# Binder design against the DUF2187 domain-containing protein of Lacticaseibacillus

Target sequence: MAKITVQPGDVLTAKVHEDMKKQFKGKVMKNYEHAAMLEITEFDAATDGPNIPELNGRIVVSLKNVRAVNGKRVAKGDEVVPVPTEEPETPMRKRA

Starting binder: SFKAEKERMIRDINRMLDYLESDKNEEEEEMVVDEPIKRAKRAVKRAKKSKKASKKEVKILERMVKRMERNKAIIDPKNQ

Modelled complex:
Amino acid sequence: MAKITVQPGDVLTAKVHEDMKKQFKGKVMKNYEHAAMLEITEFDAATDGPNIPELNGRIVVSLKNVRAVNGKRVAKGDEVVPVPTEEPETPMRKRA
Amino acid sequence: SFKAEKERMIRDINRMLDYLESDKNEEEEEMVVDEPIKRAKRAVKRAKKSKKASKKEVKILERMVKRMERNKAIIDPKNQ
């Protein structure tokens, strides 16, 4: 079992059957303890296009529904978690 | 009307998302999350009672209420 971290700016592939019929991609806007708010970047236009205006291009997803992070598939048994606050291992030039 | 109710709910959802994206404030949660959800539920009830909105339109409003509730629930891990 591996822990896969996510942080703002990461691109997630997710499937959330209540709001979207097909899986979609979104860029992380903000992490929460068990969820992420995504700016939707790719979706199946034929099936989910009508839903996008109602969402204003934003969706909150449970991290349990994440299928891939930055193109790397989340394997069965892996856990997707937010990056720990206050513990970057290297200095970051960006604050956003 | 259905269009007016839908537009209001979209604005309320956007305000809820802005609140959730920002540094959350406990006092604002009632105004930005709980009250809009209650208002949205009343709008659905009015739409069903008046019968001016079609069944499809009512289902759209109901889906929007469920989205508001899910947004609240997903972010608050205390709900198990």

Every structure here is predicted, and every verdict on binding comes from scoring those predicted interfaces, not from measurement.

## Helix 3 and the target's V60

The first variant replaces I with F at binder position 74 and ranks level with the reference, which is the starting design. The ring keeps isoleucine's packing against the target's A35 and V60 and also reaches S62. The site appears to accept a larger hydrophobic group without rewarding it.

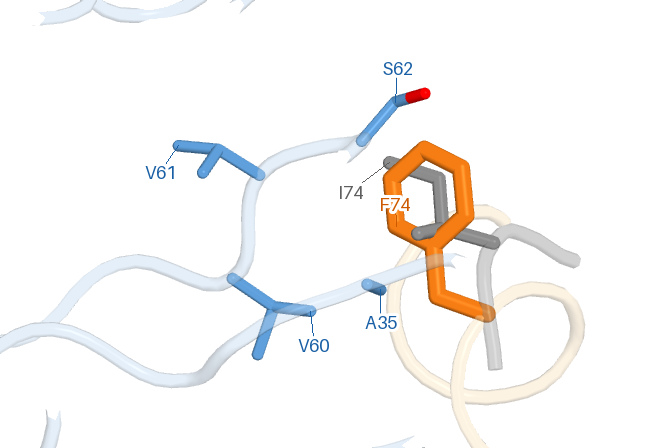
I to F at position 74 near the target's A35, V60, V61 and S62, with the old side chain gray, the new one orange and target residues blue. Each close-up shows one of several predicted models, with close polar atoms joined by dashes; some don't hold up in repeat predictions, and the text doesn't count them.

Next door, I to M at position 75 also ties in the prediction. Isoleucine lies against the target's Y32 and V60, whereas methionine finds no consistent contact, so that packing seems dispensable here. Neither replacement is kept.

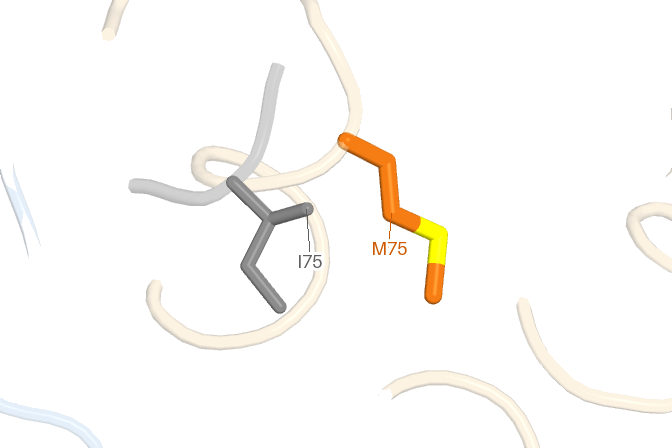
I to M at position 75, with the old binder laid onto the new pose and no target residue close enough to draw.

## Helix 1 and the target's K30, E54 and R58

With E to S at position 21, the binder is about as likely to bind, by the model, and the reference stands. Glutamate packs against the target's M37, forms a salt bridge with R58 and makes backbone hydrogen bonds to K30 and Y32. Serine retains only the bond to K30, suggesting that the acidic side chain contributes little overall.

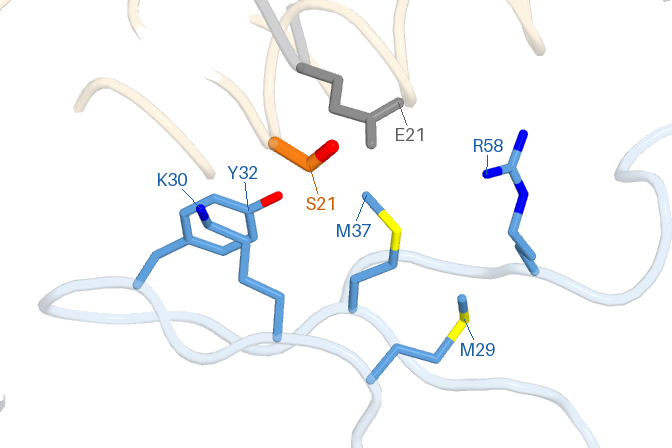
E to S at position 21, with the target's M29, K30, Y32, M37 and R58.

Combining L to W at position 17 with D to W at position 23 ranks far worse, and no reliable pose emerges. In the reference, L17 sits against the target's M37 and R58, while the loop residue D23 only grazes K30. Tryptophan may be too bulky at 17, but the two effects cannot be separated.

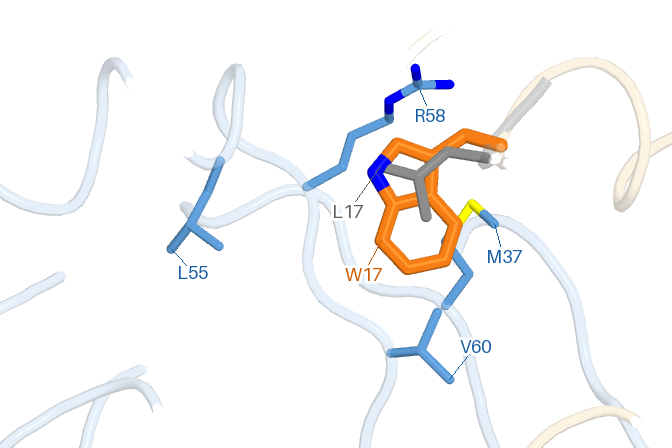
L to W at position 17, laid onto the reference pose beside the target's M37, L55, R58 and V60.

K to R at position 6, together with D to E at position 18, is inferior by the score. Both preserve charge, yet both lose a salt bridge: R6 hardly reaches the target's E54, and E18 no longer holds R58. Backbone hydrogen bonds from the binder's N14 to R58 and S22 to K30 also disappear. Side-chain length and shape may matter as well as charge.

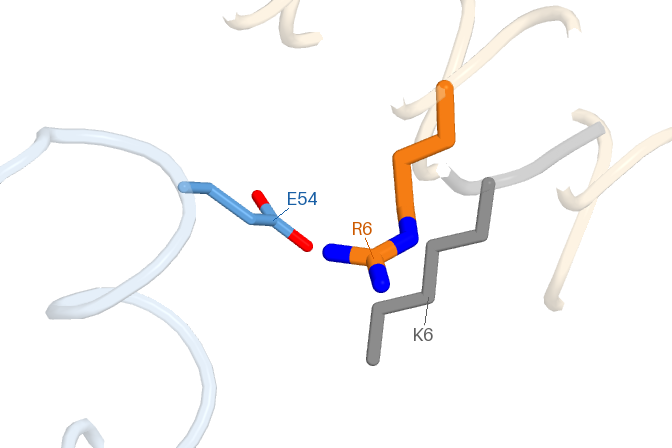
K to R at position 6, with the target's E54.

L to K at position 20 comes out even and is set aside. The leucine's backbone hydrogen bond to the target's Y32 gives way to a glancing contact with K30. The binder's E21 loses M37 and R58, and S22 its bond to K30, though a new hydrogen bond from N14 to R58 may compensate.

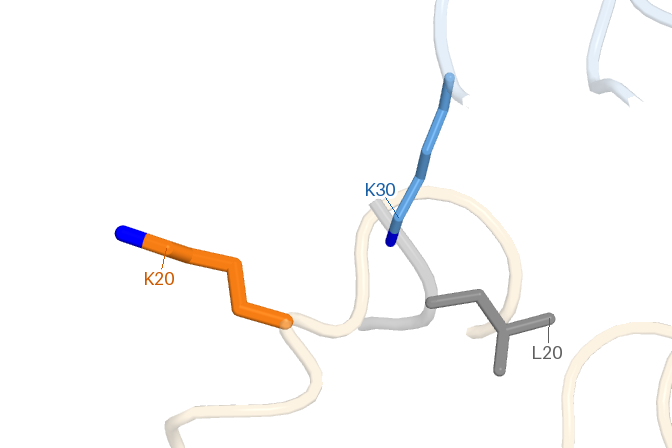
L to K at position 20 near the target's K30, with the old binder laid onto the new pose.

The variant with L to P at position 20 and R to K at position 63 ranks about the same, leaving the reference in place. Lysine in helix 3 preserves the salt bridge to the target's E54. Proline gives up the Y32 bond and only brushes K30, while the binder's L17 loses R58 and E21 loses both M37 and R58. The contacts do not explain why this costs so little.

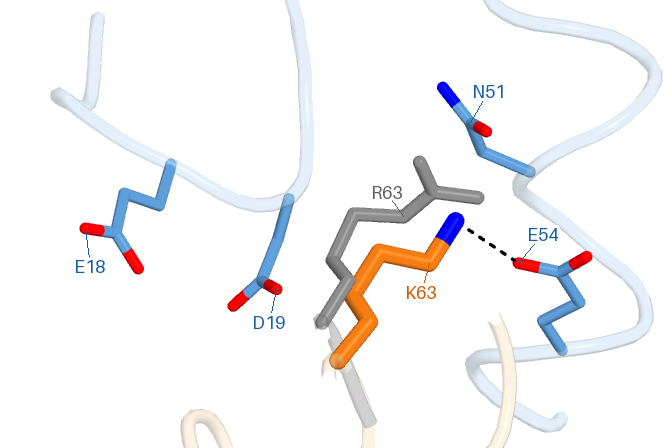
R to K at position 63, with the target's E18, D19, N51 and E54.

Pairing D to E at position 18 with P to L at position 77 comes out far behind in the prediction, with no dependable pose. The original D18 pairs with the target's R58, whereas the loop residue P77 merely skims E33 and H34. Both variants with glutamate at 18 have lost ground, which casts suspicion on it without isolating it.

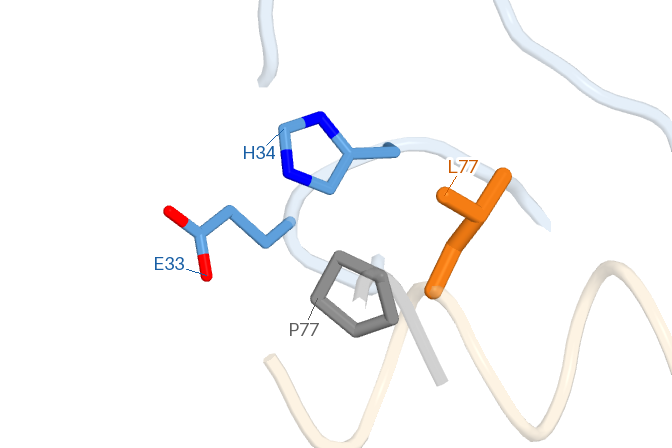
P to L at position 77, with the target's E33 and H34.

K to Y at position 6 plus E to K at position 69 is equivalent by the score and is not adopted. Tyrosine still packs against the target's E54, trading lysine's salt bridge for a hydrogen bond, so a positive charge seems optional here. Position 69 makes no lasting contact with either residue.

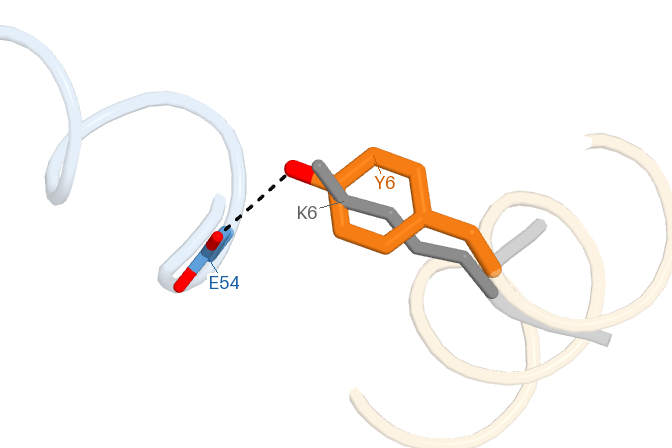
K to Y at position 6, with the target's E54.

## Around the target's K30, Y32 and V60

L to F at position 20, combined with I to T at position 74, makes the design far less likely to bind, by the model. No trustworthy pose remains. The reference has L20's backbone bonded to the target's Y32 and I74 against A35 and V60. Threonine puts a hydroxyl by that nonpolar patch, but this pair alone cannot show which replacement is responsible.

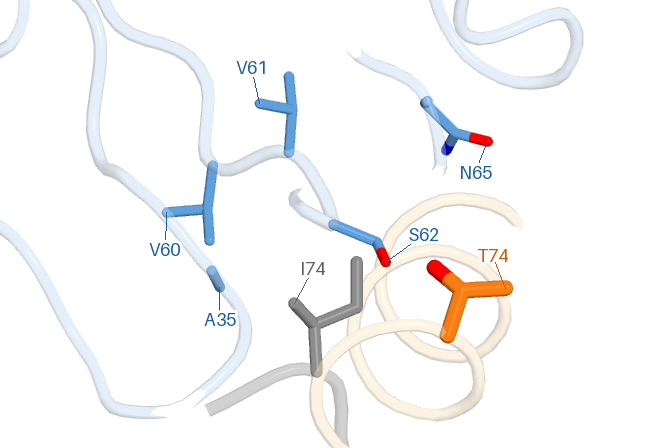
I to T at position 74, laid onto the reference pose near the target's A35, V60, V61, S62 and N65.

D to N at position 23 leaves the ranking unchanged and is dropped. Removing the charge ends a marginal contact with the target's K30, which apparently matters little.

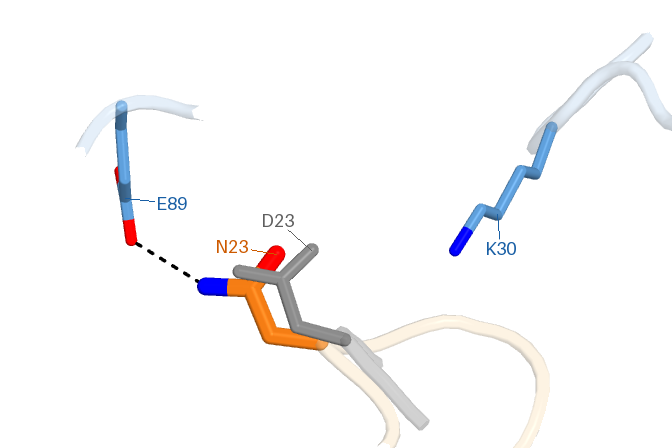
D to N at position 23, with the target's K30 and E89.

On its own, L to F at position 20 ranks better and becomes the reference. The backbone hydrogen bond to the target's Y32 persists, another forms to K30, and the binder's N14 gains a hydrogen bond to R58. The ring may help indirectly, by seating the end of helix 1. This result also implicates T74 in the earlier pair's decline.

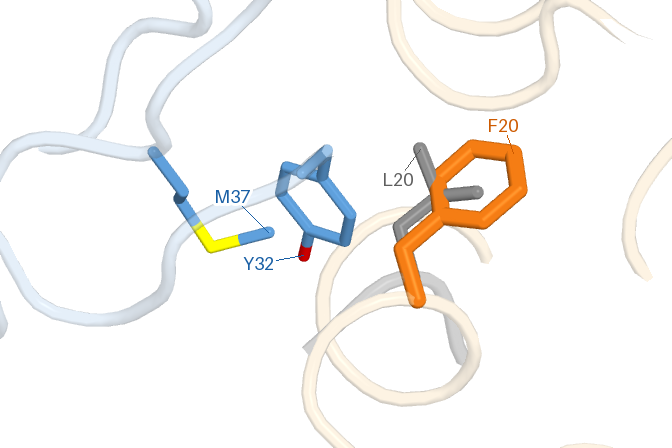
L to F at position 20, with the target's Y32 and M37.

Adding E to F at position 21 is superior by the score and is carried forward. The salt bridge to the target's R58 goes, but the ring packs against M29 and K30 as well as M37, and the backbone bond to K30 survives. The binder's I10 also gains contact with E54. Since serine made no difference earlier, the benefit plausibly comes from covering nonpolar surface, not simply from removing a charge.

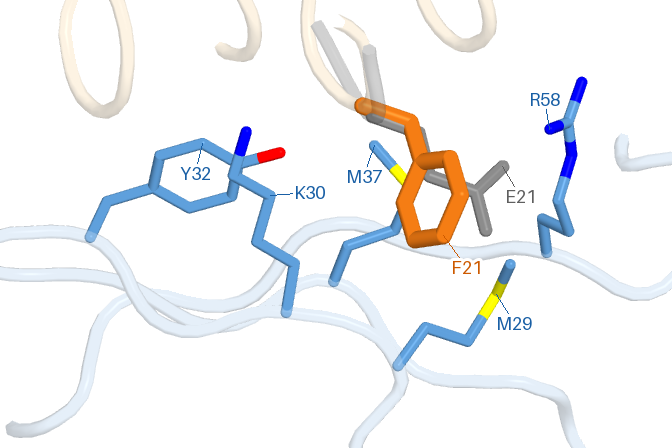
E to F at position 21, with the target's M29, K30, Y32, M37 and R58.

## The target's central strands and adjoining helix

L to H at position 17 with D to Y at position 18 ranks far worse, and the model cannot place the binder with confidence. The pair replaces both the leucine against the target's M37 and R58 and the aspartate that pairs with R58. Crowding by the rings, the lost charge, or both could be responsible.

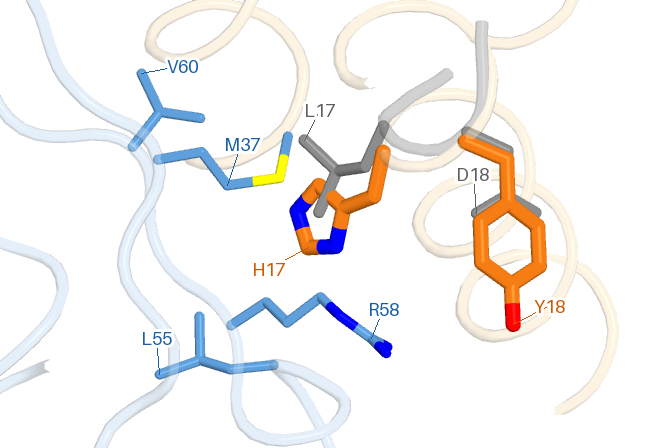
L to H at position 17 and D to Y at position 18, with the target's M37, L55, R58 and V60.

K to Y at position 6, now with L to K at position 17, comes out ahead in the prediction, and both enter the reference. Y6 again exchanges the salt bridge to the target's E54 for a hydrogen bond. K17 keeps leucine's packing on M37 and R58 and adds hydrogen bonds to the backbone of L55 and R58, as suits a flexible hydrocarbon chain ending in an amine. The binder's M64 now packs on E54, and R67 regains a salt bridge to it. Tyrosine's earlier neutral showing hints that lysine matters more, but neither is tested alone.

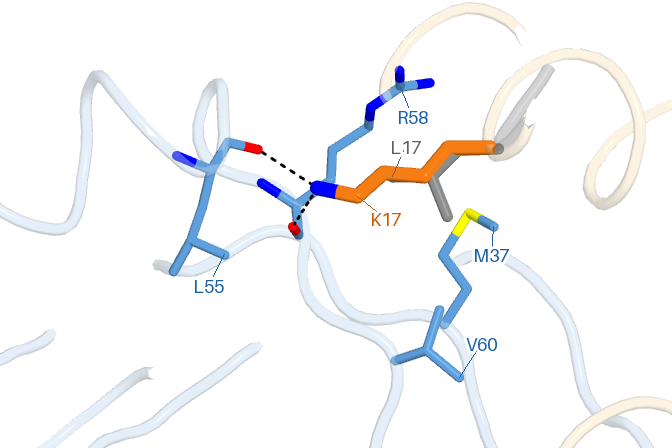
L to K at position 17, with the target's M37, L55, R58 and V60.

With N to I at position 71 and I to L at position 75, the design is more likely to bind, by the model, and both are kept. L75 preserves the packing against the target's Y32 and V60, while I71 loses asparagine's contact with V60. The binder's N14 recovers hydrogen bonds to N56 and R58. However, F20 and S22 lose their backbone bonds to K30, I74 leaves V61, and K17 sits close to the like-charged R58. These mixed changes do not clearly explain the gain.

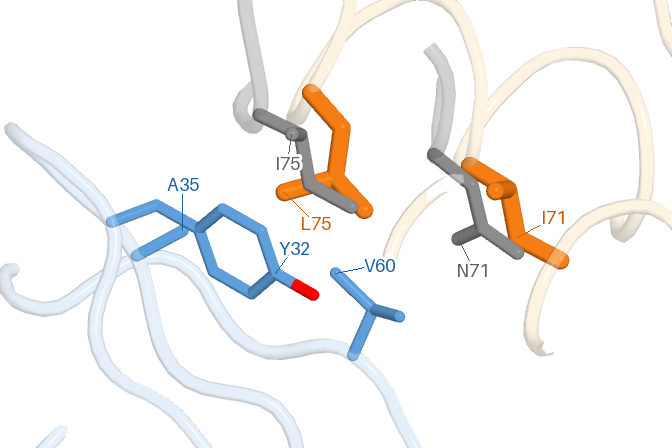
I to L at position 75 and N to I at position 71, with the target's Y32, A35 and V60.

## The complete interface

This last variant is the best overall, ranking far better than the start with a confidently predicted interface. It carries Y6, K17, F20, F21, I71 and L75.

Final binder: SFKAEYERMIRDINRMKDYFFSDKNEEEEEMVVDEPIKRAKRAVKRAKKSKKASKKEVKILERMVKRMERIKAILDPKNQ

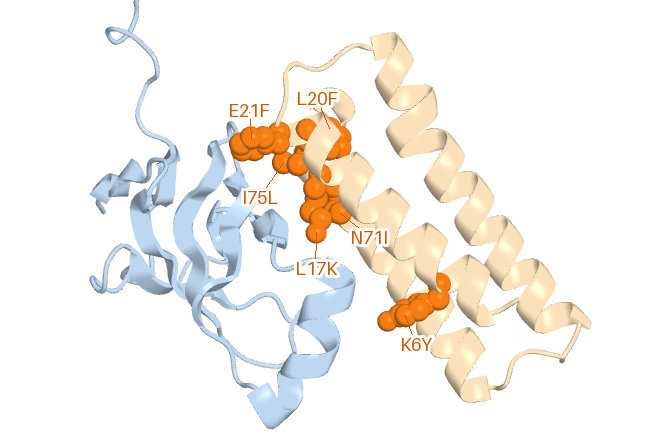
The final complex, with the target pale blue, the binder pale orange and side chains that differ from the start as orange spheres.

On helix 1, the predictions favor phenylalanine at position 21 to cover the target's M29, K30 and M37, and another at 20, whose backbone bonds to Y32. Around the target's R58, they favor a flexible lysine at 17, a short acid at 18 and asparagine at 14, which also bonds to N56.

The target's acidic residues meet the binder's R63, R67 and R70 on helix 3, which form salt bridges to E54 and D19. Lysine appears adequate at 63, and Y6, I10 and M64 complete the surroundings of E54. Position 74 seems to need a hydrophobic side chain against V60. Position 75 is more forgiving, with leucine in the best design.

The predictions argue against threonine at 74, large or aromatic rings at 17, and replacing D18 even with glutamate, although each warning rests on paired replacements.